The starting design was a 116-residue nanobody (VHH) modelled against a DUF2914 domain-containing protein from Nitrospirales, with its CDR2 resting on a proline-rich loop and its CDR3 lying across a basic surface. Every structure and binding effect described here was a computational prediction, not a measurement.

Target sequence: MITPALAQSDFFVKKVVLSEEVKNRTPEGIFKPPAYCEKDKNGQAAIPVVQTSQTSQVMFWTKVEATTKGKIRHSWHHKTDGKWTKISEVNIPIQPSPGYRMWSMKSLHPGIHTGEWMIVVAPSKEPDRILCIARFTVK

Starting nanobody: EVQLVESGGGLVQPGRSLTLSCAASGFTVSSYSLGWYRQAPGKQRELVAAINGGKIYYADSVKGRFTISRDNAKNSIYLQMNSLRPEDTALYYCAADDWDGLEDYWGQGTQVTVSS

Here is the predicted structure of the unmutated complex.
Amino acid sequence: MITPALAQSDFFVKKVVLSEEVKNRTPEGIFKPPAYCEKDKNGQAAIPVVQTSQTSQVMFWTKVEATTKGKIRHSWHHKTDGKWTKISEVNIPIQPSPGYRMWSMKSLHPGIHTGEWMIVVAPSKEPDRILCIARFTVK
Amino acid sequence: EVQLVESGGGLVQPGRSLTLSCAASGFTVSSYSLGWYRQAPGKQRELVAAINGGKIYYADSVKGRFTISRDNAKNSIYLQMNSLRPEDTALYYCAADDWDGLEDYWGQGTQVTVSS
Repeated sequence: MITPALAQSDFFVKKVVLSEEVKNRTPEGIFKPPAYCEKDKNGQAAIPVVQTSQTSQVMFWTKVEATTKGKIRHSWHHKTDGKWTKISEVNIPIQPSPGYRMWSMKSLHPGIHTGEWMIVVAPSKEPDRILCIARFTVK
Repeated sequence: EVQLVESGGGLVQPGRSLTLSCAASGFTVSSYSLGWYRQAPGKQRELVAAINGGKIYYADSVKGRFTISRDNAKNSIYLQMNSLRPEDTALYYCAADDWDGLEDYWGQGTQVTVSS
């Protein structure tokens, strides 16, 4: 049984993208530099910059390997006064898949939402078991 | 150019079997994540079965009844559908997904209708 390696990774975030929109299950208007999970930082230090002059929303798109069905939580955090504050969360159904495409969205209001952001990805039933943290800046 | 062509759909009675085939061209089936999806009228397209390397994935609704397989020599994948039920009625699509990429590729679909 090879379950220990795969069962310890019932969900695995294979890819993340921050974009202006998602059409036909594919991100469009991808922000630069490319988003990444902090665990996959292969010498890449720069994080995406989202300009409120160019978009009124941010789409967080992920490709997740799943060995079981369940729900994945995207928790959106904004840094205010030096502290991370959870602004919203979305719980998204997932089925067994080699790379299940799923996404969530945050509307941006200039002046209110500028600054540092992070999205925490976790199984909905285990919110402390972090699968991915992706960071970006809104200007 | 990536192309996927499905075949094997049809009208069958409940409890019967069908085999769907998907012939791929423009890529090697062993290099992609490949799957079968279906879409019933008024419903969202859903993953039915997928194969990636040596790993196979099934939707709960088809486990034990459907089997996905790959034939590298014929550059094809198959879906054996046993014990068909009316709720399996849908347009079935073959799809290829680049493991690390953003693009997926779809066939035109083959209709499966399970009705008495």

Residues are numbered sequentially along each chain, not by an antibody scheme. The binder's Leu47, Ala50, Asn52 and Tyr57 gathered around the target loop from Pro96 to Pro98, while Lys55 and Tyr57 made polar contacts with target Glu65. In CDR3, Asp97 and Asp104 formed salt bridges among the target's Arg25, Lys63 and Arg101, and the main chain hydrogen-bonded to Lys63 and Arg101. Each mutant was compared with the reference, meaning the best design up to that point.

The first mutant combined S33K with Y58E, and the predicted consequence for complex formation was a large loss. Ser33 in CDR1 had only grazed target Pro98, as Tyr58 in CDR2 had grazed Pro96, yet the mutant could not be placed reliably on the target. Charges may be unwelcome beside these nonpolar rings, although the effects of the two mutations could not be separated.

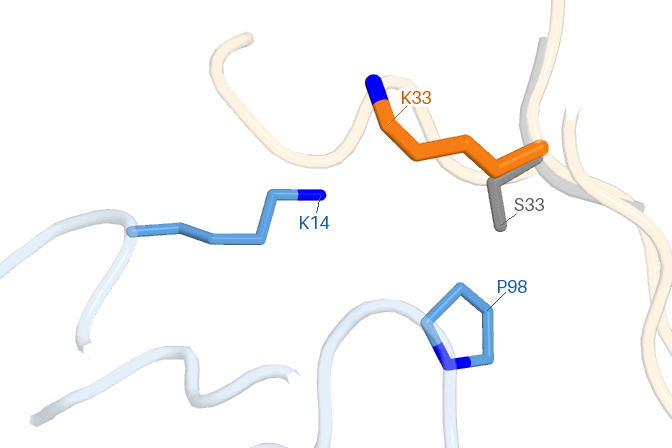
S33K is laid onto the reference pose near target Lys14 and Pro98, with the old side chain in gray, the new one in orange and target residues in blue. Dashes in these pictures mark polar contacts in a single prediction; some don't hold up in repeat predictions, and the text doesn't count them.

The L102Y mutant showed essentially unchanged binding in the model and was not retained. Leu102 in CDR3 lay against target Lys15, Pro27 and Trp61, with a backbone hydrogen bond to Arg101. Tyrosine preserved all of this and also reached Ile30. The patch apparently had room for an aromatic ring but offered little reward for it.

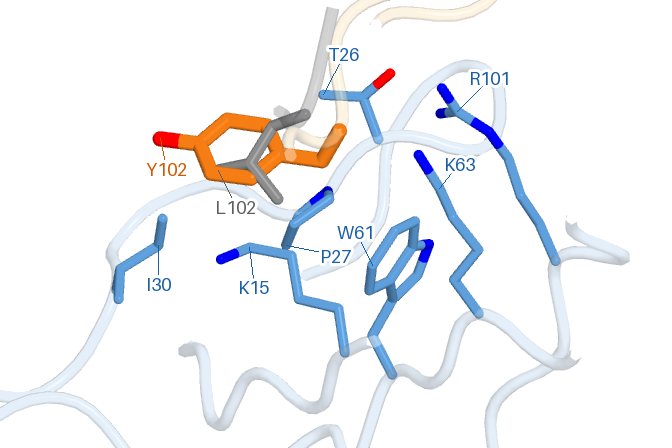
L102Y is shown among target Lys15, Pro27, Ile30, Trp61 and Arg101.

For predicted binding, G101E was highly detrimental. Gly101 in CDR3 had made a backbone hydrogen bond to target Lys63, and with glutamate there no dependable arrangement of the complex emerged. An acid might seem suited to so basic a surface, but glycine permits backbone angles that other residues resist, and the loop may have needed that freedom.

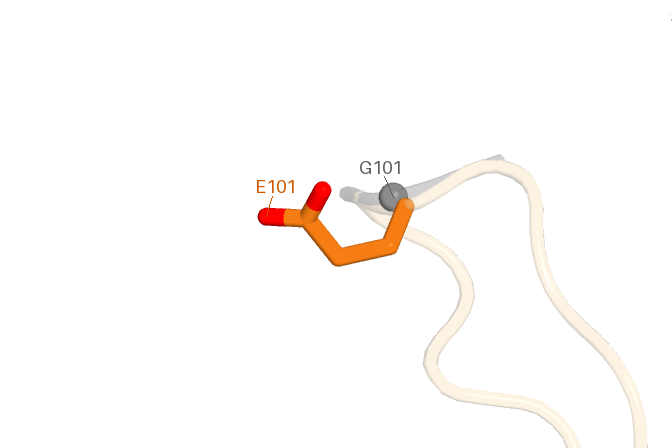
G101E is shown with no target residue near enough to be drawn.

W99D appeared to help computed binding, and this mutant became the reference. Trp99 in CDR3 had leaned against target Lys14, whereas aspartate formed a salt bridge with the same residue. A lysine offers both a hydrocarbon stem and a charged tip, and here pairing with the charge seemed to be worth more than contact with a large ring.

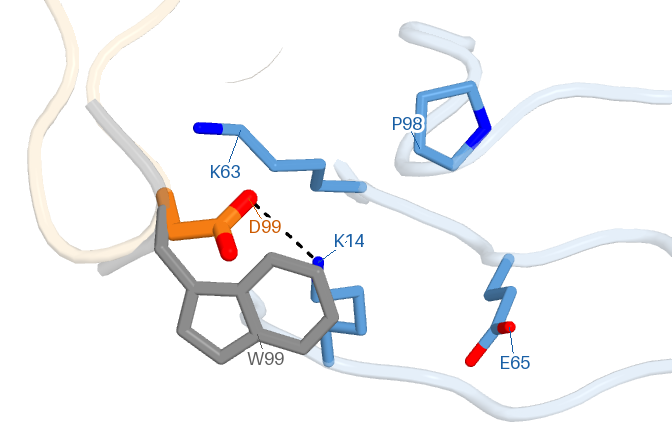
W99D is shown with target Lys14, Lys63, Glu65 and Pro98.

The mutant carrying S33M and L34M was classed as affinity-enhancing by prediction, and both mutations joined W99D in the reference. Ser33 had rested on target Pro98, and the longer methionine extended that contact to Gly99. Position 34, also in CDR1, had no lasting contact with the target before or after. Fuller nonpolar coverage of the loop was a plausible explanation, but an indirect contribution from Met34 could not be excluded.

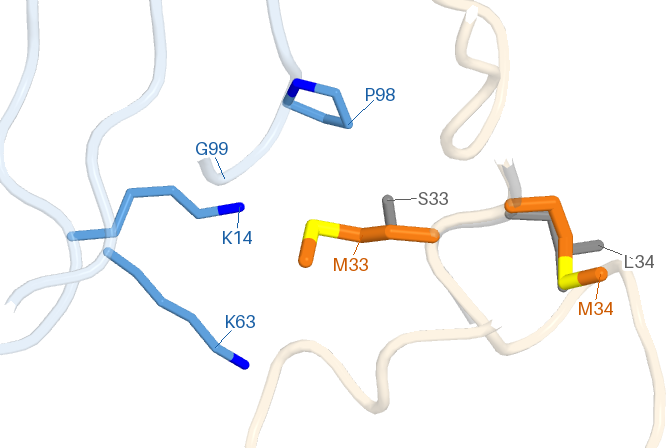
S33M and L34M are shown with target Lys14, Lys63, Pro98 and Gly99.

Modelled binding under A50L was severely impaired. The methyl group of Ala50 in CDR2 had sat directly against target Pro98, and the leucine mutant found no convincing fit. Since both side chains are nonpolar, size was the likely difficulty: a bulkier group could hold the proline away from the other binder residues around it.

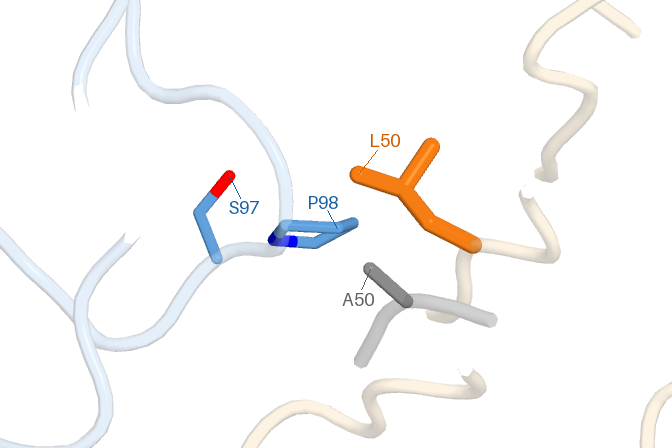
A50L is shown beside target Ser97 and Pro98.

Pairing A59T with D97F brought a large loss in predicted complex formation. Ala59 in CDR2 had merely brushed target Gln95 and Pro96, while Asp97 in CDR3 had formed salt bridges with Lys63 and Arg101. The mutant's position on the target was uncertain. Removing the counter-charge to these basic residues was the more probable cause, though neither mutation was examined alone.

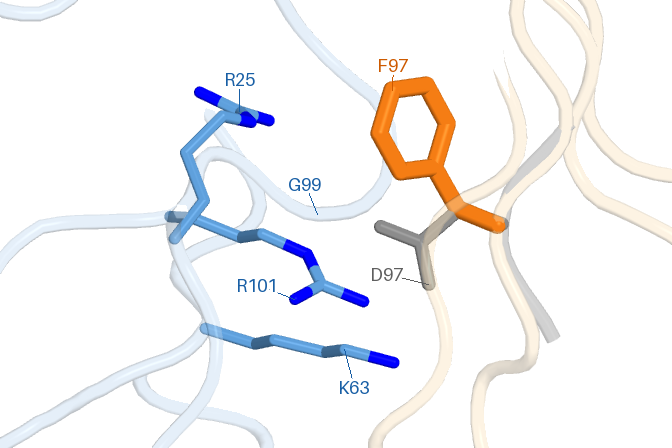
D97F is laid onto the reference pose, with target Arg25, Lys63, Gly99 and Arg101.

The mutant with A50F and D104H showed far poorer computed binding and gave no trustworthy structure for the complex. Phenylalanine put a ring where Ala50 had met target Pro98, and a largely neutral histidine replaced the CDR3 aspartate that had paired with target Arg25 and Arg101. Crowding would agree with the result for A50L, and the lost charge may have added to it.

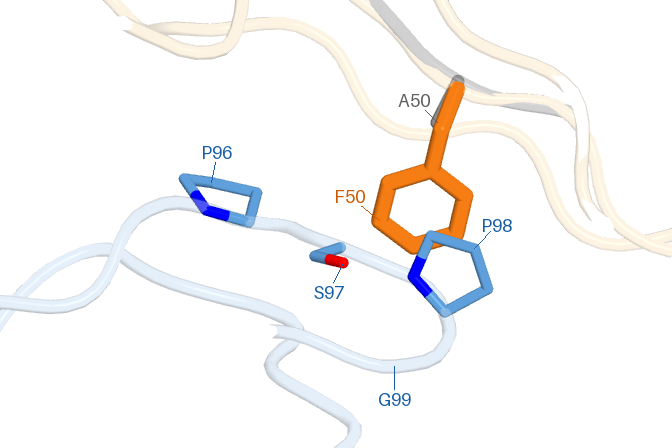
A50F is laid onto the reference pose, beside the target loop from Pro96 to Gly99.

D98Y was predicted to be strongly detrimental to binding. Asp98 in CDR3 had engaged target Lys63 through a backbone hydrogen bond, and tyrosine kept that bond, so the contacts did not explain the result. The aspartate may have supported the shape of the loop or its general attraction to the basic surface.

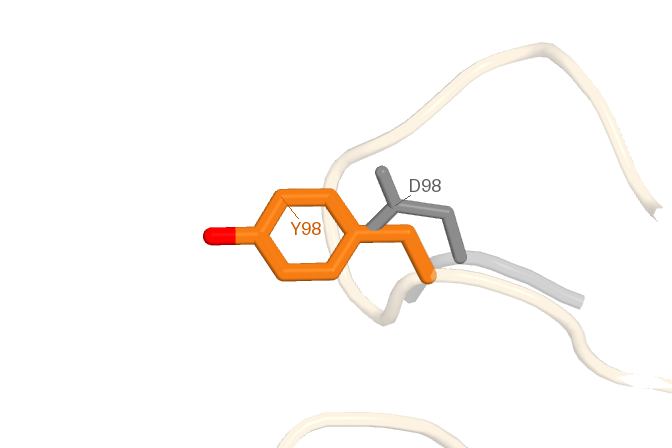
D98Y is shown with no target residue within drawing distance.

Together, M33S and L102M appeared to hurt modelled binding badly. Returning position 33 to serine kept the contact with target Pro98 but gave up Gly99. Met102 retained the leucine's contacts and added target Val17 and Ile30, so touching more residues did not rescue the design. The result was consistent with a useful role for Met33, although a flexible methionine at 102 may have carried its own cost.

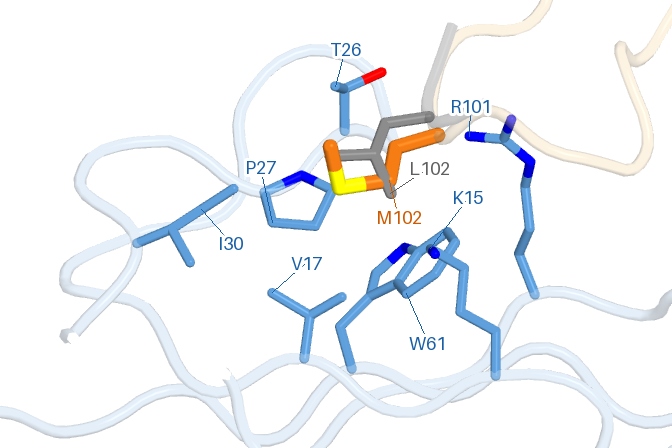
L102M is shown among target Lys15, Val17, Pro27, Ile30 and Trp61.

The mutant with A59L and D104E was predicted to be affinity-enhancing and became the reference, with the earlier accepted mutations retained. Leucine settled against target Gln95, which alanine had scarcely reached. Glutamate kept the aspartate's salt bridges to target Arg25 and Arg101, along with its packing against Arg101. The gain could have come from the firmer contact at 59, from a longer acid meeting the arginines more comfortably, or from both.

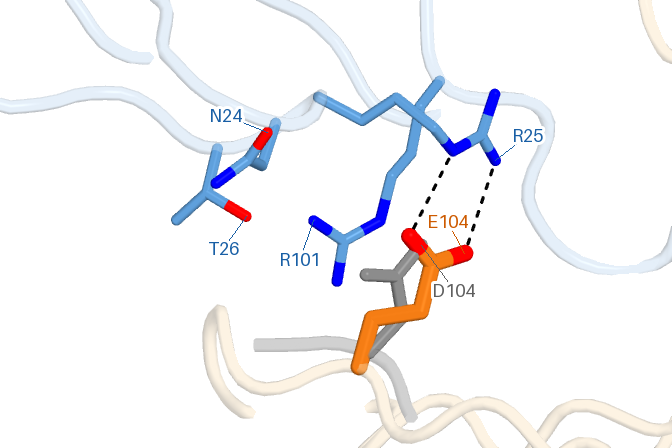
D104E is shown with target Asn24, Arg25, Thr26 and Arg101.

Under M33R and K55H, expected binding was greatly impaired, and no reliable complex was obtained. Met33 had covered target Pro98 and Gly99, and Lys55 in CDR2 had formed a salt bridge with target Glu65. Histidine, shorter and mostly uncharged, would be a poor substitute in that bridge. Arginine at 33 recalled the earlier lysine and suggested that positive charge was unwelcome there, but each had come with a second mutation.

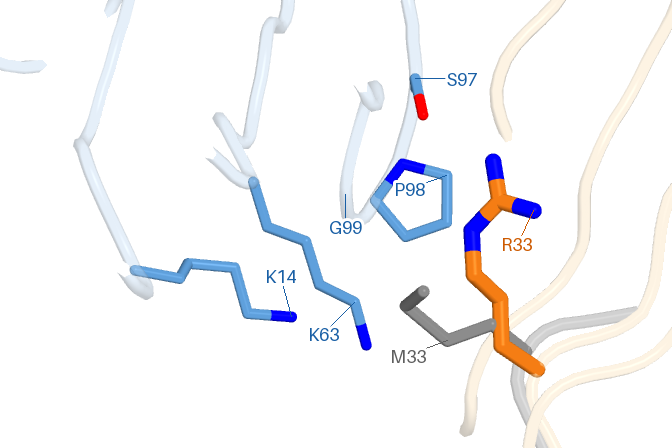
M33R is laid onto the reference pose, with target Lys14, Lys63, Ser97, Pro98 and Gly99.

For N52I with L59S, the computed consequence was a large loss of binding. Isoleucine in CDR2 still met target Pro98, as Asn52 had, but serine left only a glancing contact with Gln95. Elsewhere, the binder's Met33 lost its packing against Gly99, and Tyr57 its packing against Glu65. A branched side chain at 52 may have disturbed its neighbours, or the shorter residue at 59 may have loosened the fit.

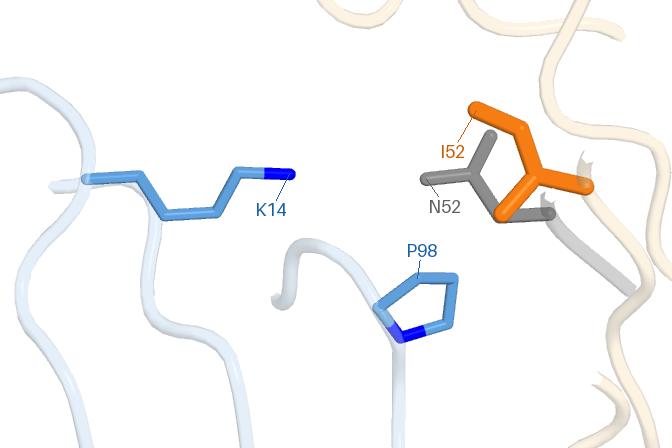
N52I is shown with target Lys14 and Pro98.

The Y57A mutant showed much poorer predicted binding. Tyr57 in CDR2 had hydrogen-bonded to target Glu65 while lying across Glu65, Ala66, Pro96, Ser97 and Pro98. Without the ring the nanobody shifted, and Ala57 met target Leu6 instead. The binder's Met33 exchanged Gly99 for Glu65, and its Tyr37 came against Ser97 and Pro98 as Leu47 and Ala50 lost them. The tyrosine therefore seemed to set the position of this whole side of the interface.

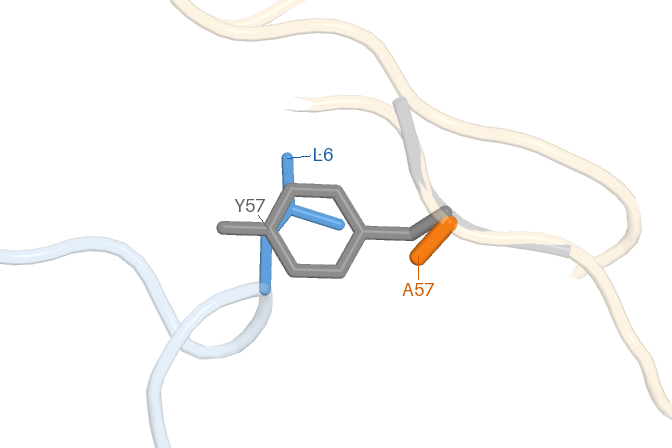
Y57A is shown with target Leu6, the reference binder being laid onto the mutant's pose.

The combination of A50Y and L59Y was markedly detrimental to modelled binding. Tyr50 kept contact with target Pro98 and gained a hydrogen bond to Glu65, but Tyr59 found no steady partner in place of Gln95. The binder's Gln44 and Leu47 made new contacts with the target loop, while Met33 lost Gly99, Asn52 lost Pro98 and Tyr57 lost its own hydrogen bond to Glu65. Bulk at 50 was apparently accommodated at its neighbours' expense, though the mutation at 59 may have shared the blame.

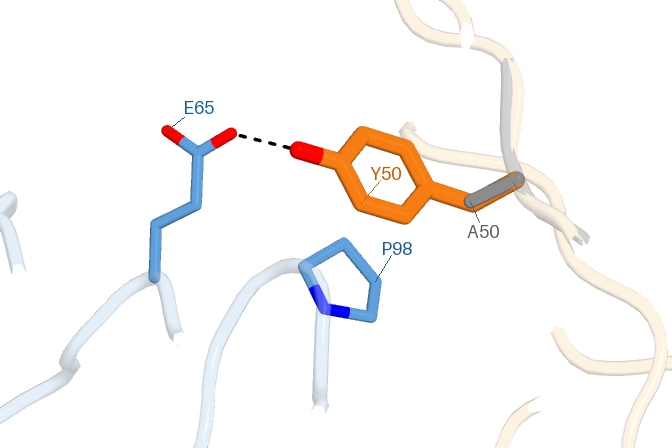
A50Y is shown with target Glu65 and Pro98, the reference binder being laid onto the mutant's pose.

K55R with G101Q appeared to hurt predicted binding, and the reference stood. Arginine maintained the salt bridge to target Glu65, and glutamine maintained the backbone hydrogen bond to Lys63. However, the binder's nearby Asp99 lost its own backbone hydrogen bond to Lys63. Taken with G101E, this suggested that a side chain at 101 strained CDR3, although an effect of Arg55 remained possible.

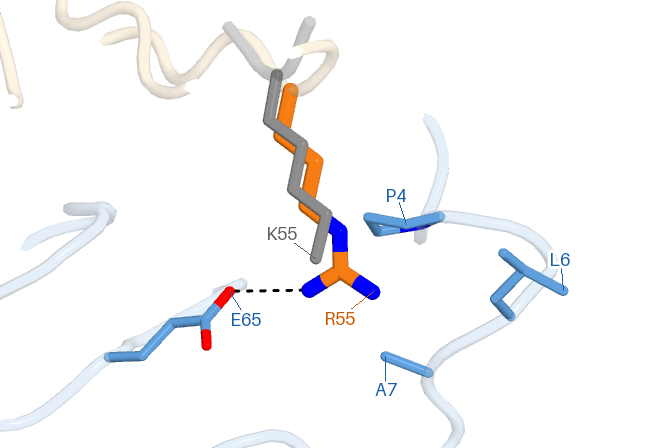
K55R is shown with target Pro4, Leu6, Ala7 and Glu65.

The best design of the series carried S33M, L34M, A59L, W99D and D104E. Its predicted binding was far better than that of the starting design, and its interface was modelled with confidence.

Final nanobody: EVQLVESGGGLVQPGRSLTLSCAASGFTVSSYMMGWYRQAPGKQRELVAAINGGKIYYLDSVKGRFTISRDNAKNSIYLQMNSLRPEDTALYYCAADDDDGLEEYWGQGTQVTVSS

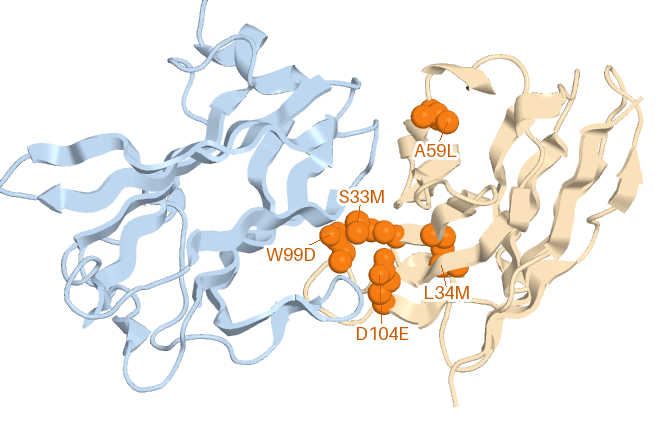
The whole final complex is shown with the target in pale blue, the binder in pale orange and the side chains that differ from the start as orange spheres.

Against the target's basic surface, the predictions favored an acidic CDR3: Asp97 paired with Lys63 and Arg101, Asp99 with Lys14, and an acid at 104, glutamate in the best design, with Arg25 and Arg101. They also favored keeping the binder's Asp98 and Gly101, whose backbones bonded to Lys63, and either leucine or tyrosine at 102 over target Pro27 and Trp61.

Around the target's proline-rich loop, they favored a close fit built on the binder's Tyr57 and a small Ala50. Met33, Asn52, Leu59 and the salt bridge from Lys55 to target Glu65 completed that arrangement, though the evidence for them came only from paired mutations. The changes to avoid were bulk at 50, loss of the ring at 57, replacement of Gly101, removal of the CDR3 acids and, less certainly, positive charge at 33.